# Side-chain changes in a minibinder against a transcription elongation factor

The target is a transcription elongation factor from an unclassified Imperialibacter, possibly a single domain of it.

Target sequence: MEDAWFTAKYKKVRGMKKKELKSRMFEECINKHQAVVNDFSKRIWELGQDTADRGADQNSLSKTAFGEQVMSELNSINKQLQFANDEIDLLYKMQNQNGHLSEHEQAELGAAVATDRGTFFVSASIEQFSVNGQVFVGLSINSPLFQAMKGRKTGDEFVFNGTTYHIKDIF

Starting binder: DRFRRRVRRRAQFLDPEQAEAVERLVRLVEQAERLARRPGPSRGERRRYRRVALYLALIAYRIAGLRPP

Folding the sequences together gives this model.
Amino acid sequence: MEDAWFTAKYKKVRGMKKKELKSRMFEECINKHQAVVNDFSKRIWELGQDTADRGADQNSLSKTAFGEQVMSELNSINKQLQFANDEIDLLYKMQNQNGHLSEHEQAELGAAVATDRGTFFVSASIEQFSVNGQVFVGLSINSPLFQAMKGRKTGDEFVFNGTTYHIKDIF
Amino acid sequence: DRFRRRVRRRAQFLDPEQAEAVERLVRLVEQAERLARRPGPSRGERRRYRRVALYLALIAYRIAGLRPP
């Protein structure tokens, strides 16, 4: 379809739109996720400093039951940071391979799934982002919403939490 | 509370382990806020509880893939 629309200026812009859109989606997704990871690392460090204060400060949380809970949670938080770094590595891998530019026929990793209730980029869990005025929501492959759409194709429906979604396009 | 609503709304898009981590953090934020409001703590202790609540909330936003306010 898009190859059939080429004119001097119009074909050039339209023919590259989906290909460039997908490339820009990876860029934006990586940039936003990297910013999240960097801020995440900073916040973990700050939390650890405020919780593990061991000076003569009688306001120290390290000697309270609550402080122990927070310190115990730091290990889980660091695992979440590692998970986020793994997601960035996956995004880079997909970007560097032809996978981010390849057509998708079903809801799978690397696909953008356009529905009547939003367009989801199956990659990493990232707050909505915009590319060329089009809005996307990042979606983890392990998320409940993705599990409900997994393997479905353009024209299919799926139900999630009582809501019916109609798949309009997958690319 | 807006924080709880926003991060919980994200659960459908998250890996279940991420969603569980967010829930644990929400509970810690609530606990820090309760401790900051109780009679007894000094002004410095209240400030530290509030600061820890803030950091925990910011981390929860980031795990949920959100930009904090």

Every structure and outcome here is a computed prediction of the interface, and none is a laboratory measurement.

## Q12I, V52P and G65T

In the binder's first helix, Q12 shares a backbone hydrogen bond with the target's L145 and rests against F160. V52, in the third helix, touches target L61 and F66, while G65, in the following loop, bonds backbone to backbone with target E127.

The variant's predicted grip loosens greatly relative to the parent sequence, meaning the best design so far. I12 keeps its contacts, but P52 loses F66, and both T65 and binder R67 lose their bonds to E127. Proline may distort the helix and threonine may restrict the loop, though their effects cannot be separated.

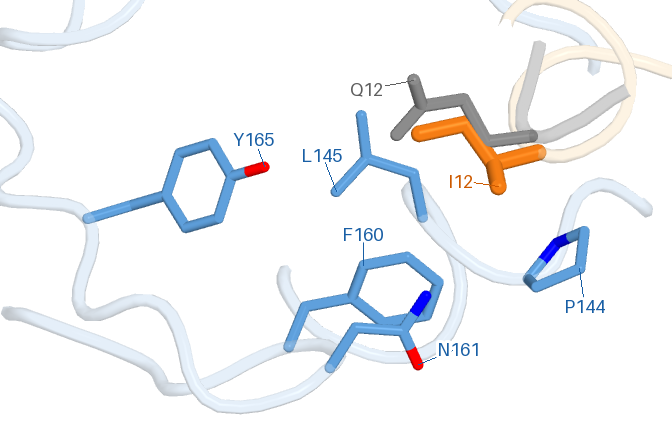
Q12I near target L145 and F160, with the old side chain gray, the new one orange and target residues blue. Here and below, any dashes link polar atoms that lie close in one sampled model; the text counts only contacts that most of the models share.

## R10E

Binder R10, in the first helix, grazes the target's S125, I126, E127, V137 and G138. It seems from the modelling that R10E is highly unfavorable to binding.

E10 makes no lasting contact, and the binder shifts, parting Q12 from target L145 and F13 from target F120 and V137. A negative charge near E127 plausibly pushes this helix out of place.

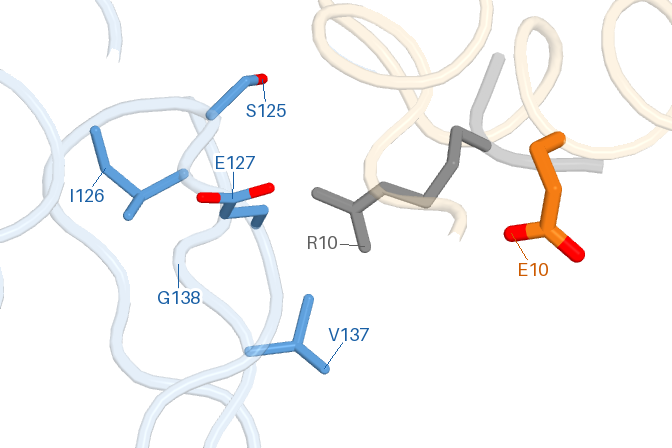
R10E beside target S125, I126, E127, V137 and G138.

## Q31N

In the binder's second helix, Q31 lies against target F66 and hydrogen-bonds to Q69. In silico, Q31N should sharply lower affinity.

N31 only brushes F66, the bond to Q69 disappears, and the binder moves, losing contacts with target L47 and D50 as well. Asparagine offers the same amide on a chain one carbon shorter, so reach is probably what matters.

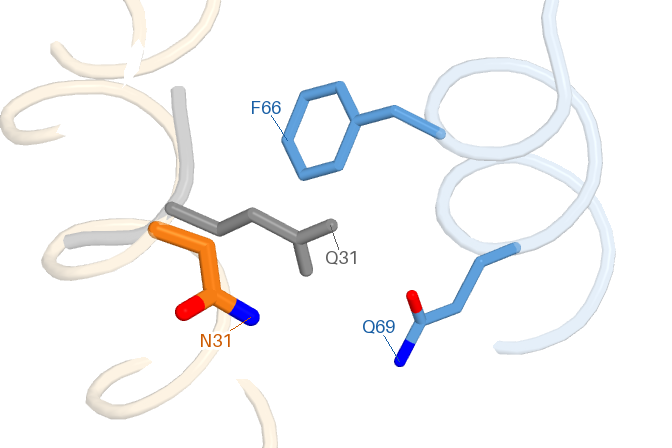
Q31N with target F66 and Q69.

## A32G

The neighboring binder residue, A32, also touches target F66. What A32G produces is tighter predicted binding, and this design becomes the parent sequence.

G32 hardly meets F66, but binder V52 and L56 now reach target V70, and R48 settles against target D50, while I59 loses target L47. Glycine usually destabilizes a helix, yet removing the methyl group here may let the binder seat more closely.

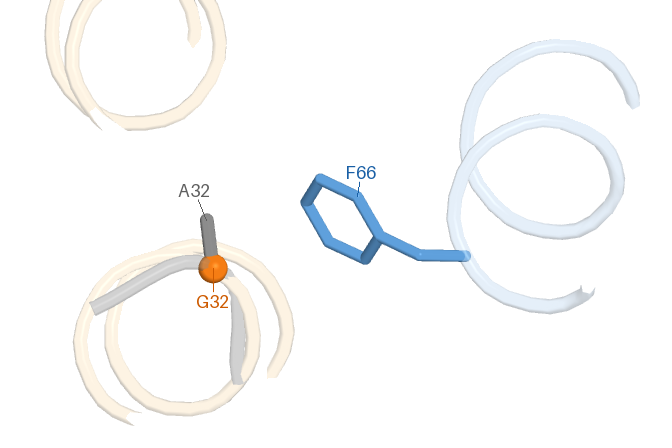
A32G next to target F66.

## Y55F

Y55, in the binder's third helix, rests on target E46 and L47. The modelled grip of the Y55F variant neither tightens nor loosens appreciably, so the parent sequence stands.

F55 keeps these neighbors and adds D50, and binder I59 regains L47. The tyrosine hydroxyl appears dispensable.

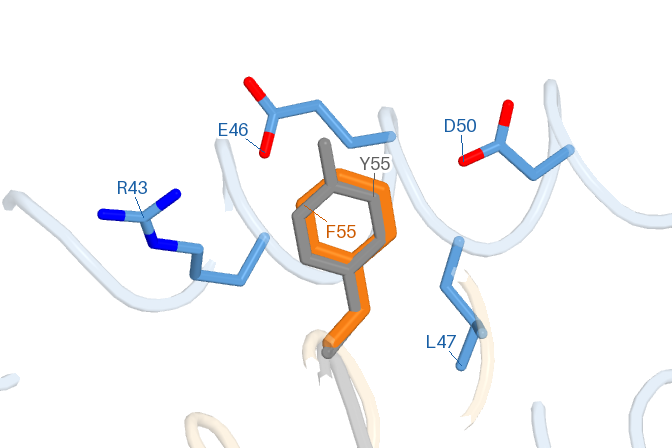
Y55F among target R43, E46, L47 and D50.

## R67K

R67, in the binder's terminal loop, forms a backbone hydrogen bond and a salt bridge with target E127, but also sits near the positive K32 of the target. It seems that R67K is inconsequential for predicted binding, and it is not retained.

K67 keeps the backbone bond while losing both the salt bridge and the close approach to K32. The lost attraction and relieved repulsion may cancel.

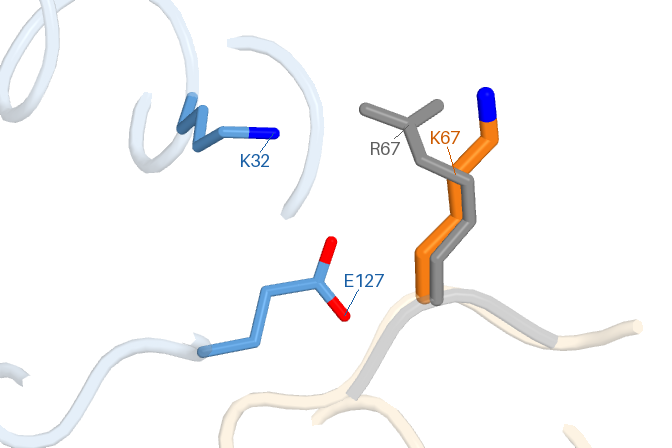
R67K with target K32 and E127.

## I63P

Near the end of the binder's third helix, I63 contacts target F40 and Q80. In silico, I63P should lower affinity drastically.

The variant cannot be placed reliably on the target, so its contacts are unknown. Proline lacks the amide hydrogen used in helical bonding, and may both deform the helix and cover F40 less well.

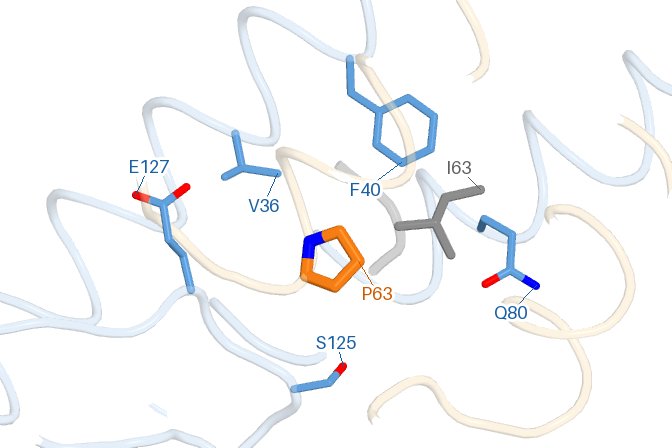
I63P, overlaid on the earlier design's pose, near target V36, F40, Q80 and E127.

## R24M

Binder R24, in the second helix, lies along target E73, forms a salt bridge with it and hydrogen-bonds to S76. What R24M produces is much weaker predicted binding.

No dependable binding arrangement emerges. Methionine is long and flexible but uncharged and unable to donate a side-chain hydrogen bond, which suggests that arginine's polar tip anchors this helix.

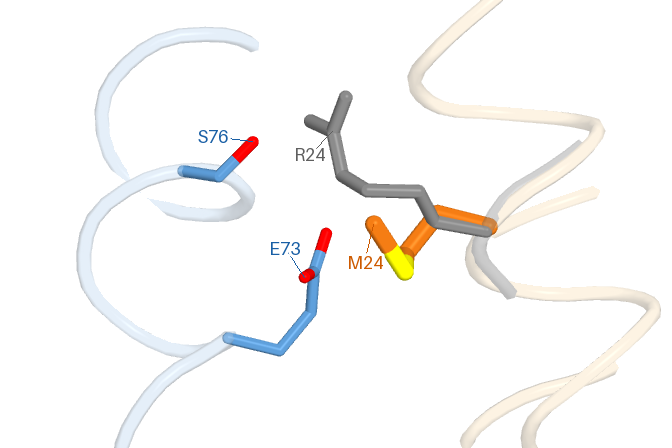
R24M, overlaid on the earlier design's pose, with target E73 and S76.

## Q12P

Binder Q12 meets target L145 through its backbone and also touches F160. The computed grip of the Q12P variant stays about the same, leaving the parent sequence in place.

P12 preserves both interactions, as I12 did. The bond presumably uses the residue's carbonyl oxygen, which proline still supplies.

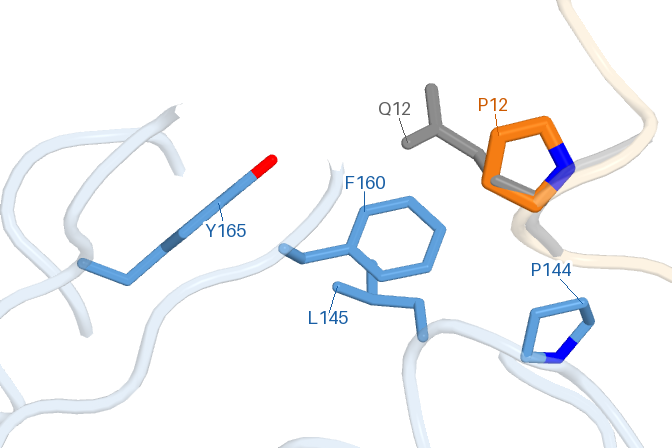
Q12P beside target P144, L145, F160 and Y165.

## Q12P, F13H and Q18T

Next to binder Q12, with its L145 and F160 contacts, F13 nestles among the target's F120, V137, L139 and L145 and bonds to the S140 backbone. Binder Q18, in the second helix, touches target F83 and hydrogen-bonds to S125. It seems that this combination is very unfavorable to modelled binding.

P12 keeps its partners, H13 retains only F120 and L145, T18 disengages, and the binder shifts. Since Q12P alone is tolerated, the likelier causes are a polar ring in a hydrophobic pocket, the shorter side chain at 18, or both.

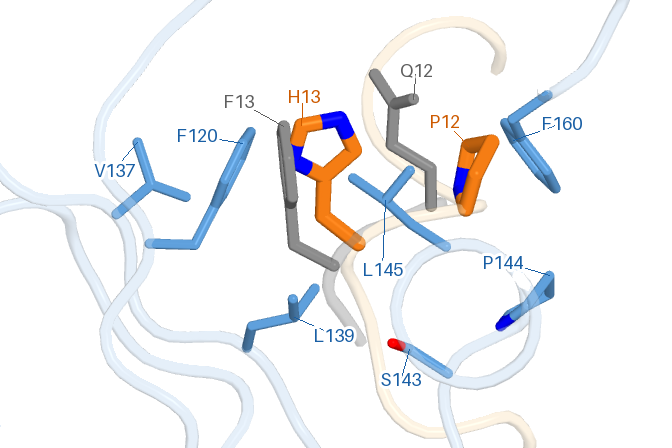
F13H and Q12P near target F120, V137, L139, L145 and F160.

## L25I, L28I and Y55H

In the binder's second helix, L25 touches target I77, and L28 touches Q69 and E73. Binder Y55 lies over target E46 and L47. In silico, these changes should leave affinity essentially unaltered, and none is carried forward.

I25 adds E73, I28 trades Q69 for F66, and H55 adds a hydrogen bond to target R43, while binder L56 loses target V70. These surfaces may accept several shapes, although gains could be masking losses.

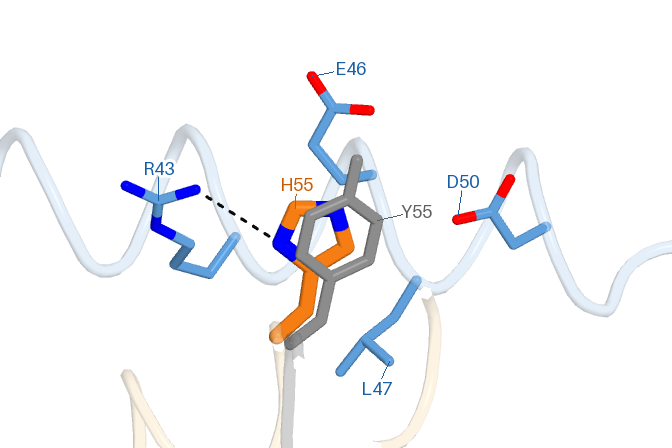
Y55H with target R43, E46, L47 and D50.

## L14Q, R24Q and R48A

Binder loop residue L14 skims target S125 and the stretch from S140 to P144, and R24 engages target E73 and S76. R48, in the binder's third helix, bonds to the target's D50 backbone, pairs with D57 and touches N59 and L61. What the three changes produce is weaker predicted binding.

Q14 settles against S125, but Q24 scarcely reaches E73 and A48 keeps only L61. Losing the arginines' salt bridges is the probable cost, though no change is isolated.

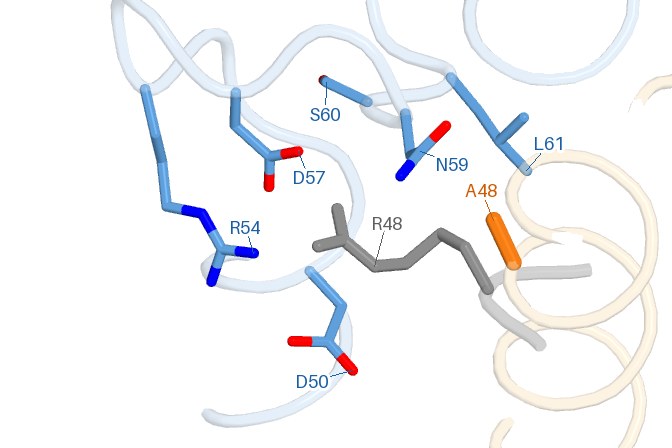
R48A near target D50, D57, N59 and L61.

## D15L, E45L and R48Y

D15, in the binder's first loop, touches target F83 and hydrogen-bonds to N142. In the third helix, binder E45 grazes target N59, and R48 holds target D50 and D57. The predicted grip of this variant loosens markedly.

L15 keeps its neighbors without the hydrogen bond, L45 makes no stable contact, and Y48 rests on target R54 and L61. Binder Q12 and F13 also lose their backbone bonds to the target. Hydrophobic bulk seems a poor substitute for these polar links, but the blame cannot be divided.

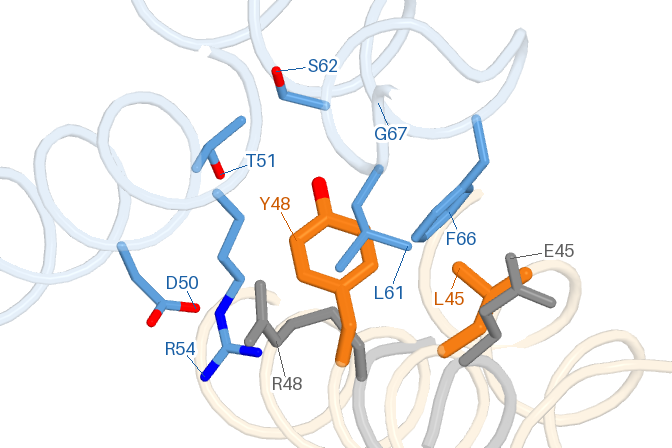
R48Y and E45L near target D50, R54, L61 and F66.

## V7P, Q12P and D15P

Binder V7, in the first helix, has no consistent target partner. Q12 meets target L145 and F160, and D15 meets target F83 and N142. It seems that the three prolines together are severely unfavorable to predicted binding.

The variant has no trustworthy position on the target. With Q12P tolerated alone, P7 may break the helix, or P15 may stiffen the loop while forfeiting the N142 bond.

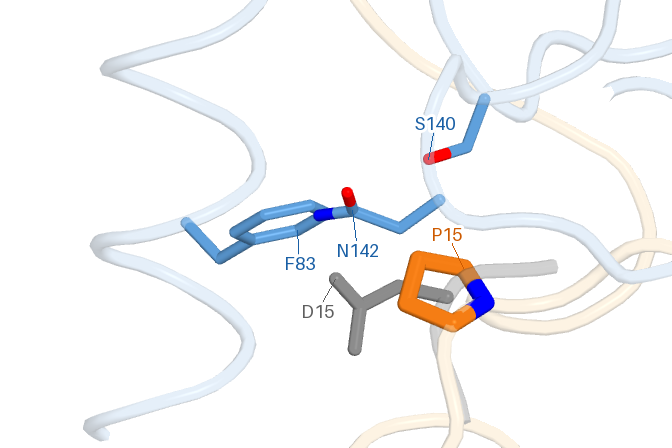
D15P, overlaid on the earlier design's pose, with target F83, S140 and N142.

## L58F

L58, in the binder's third helix, leans against target R43. In silico, L58F should not noticeably alter affinity, and the parent sequence is kept.

F58 touches the same arginine and nothing new, so a larger nonpolar surface apparently offers little here.

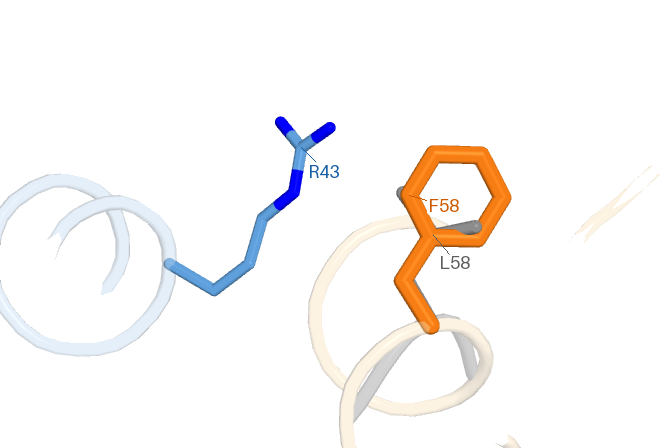
L58F beside target R43.

## L58D

This change also replaces binder L58, whose contact with target R43 is nonpolar. What L58D produces is tighter predicted binding, making it the new parent sequence.

D58 keeps the contact and adds a salt bridge to R43. Elsewhere, binder R10 bonds to the target's S125 backbone, while R62 loses its salt bridge to target D39 and R67 its backbone bond to target E127. Given the neutral result with phenylalanine, complementary charge is the likely benefit.

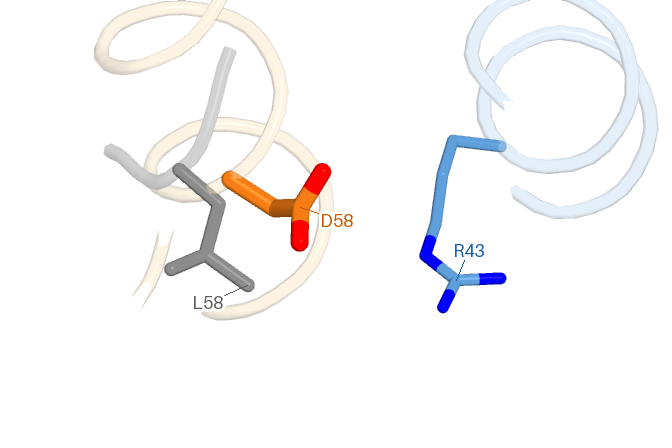
L58D beside target R43.

## E17H, Y55R and L66M

Binder E17, in the second helix, lightly contacts target Q80. Y55 covers target E46, L47 and D50, and binder L66, in the terminal loop, touches target E127. The modelled grip of this variant tightens, and all three changes are kept.

H17 and M66 keep their predecessors' contacts, while R55 adds salt bridges to E46 and D50. Binder R67 regains its E127 backbone bond, and R10 loses its bond to S125. Arginine plausibly suits a site with a leucine flanked by acids, but it is never tested alone.

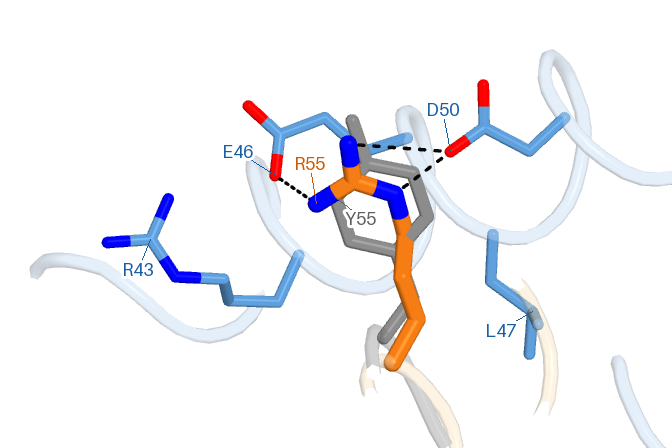
Y55R among target R43, E46, L47 and D50.

## The resulting design and the target's preferences

The best design carries E17H, A32G, Y55R, L58D and L66M. Its interface is confidently modelled, and it is predicted to bind far better than the starting binder.

Final binder: DRFRRRVRRRAQFLDPHQAEAVERLVRLVEQGERLARRPGPSRGERRRYRRVALRLADIAYRIAGMRPP

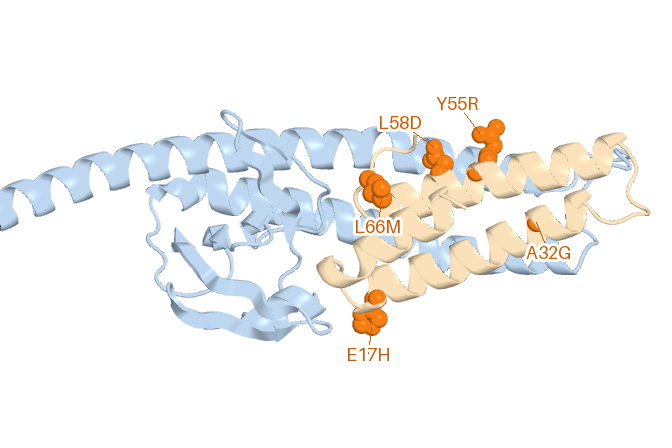
The final complex, with the target pale blue, the binder pale orange and side chains that differ from the start as orange spheres.

The predictions favor hydrophobic contacts supported by well-placed charges. Binder F13 fills the pocket around target F120 and L145, V52 covers target L61, F66 and V70, and I59 and I63 cover target F40. Near target F66, the binder is favored by glycine at 32 and glutamine's full reach at 31.

Binder R24 opposite target E73 and D58 opposite target R43 have the clearest support among the charge pairs, with R10 also preferred over glutamate near target E127. Evidence from combined changes supports binder R48 and R55 along the target's acidic E46, D50 and D57, and D15 beside target N142.

Binder positions 12 and 67 tolerate the substitutions tried singly, and 25 and 28 accept isoleucine in combination. The predictions argue against acid at 10, loss of charge at 24, a shorter amide at 31 and proline within the third helix.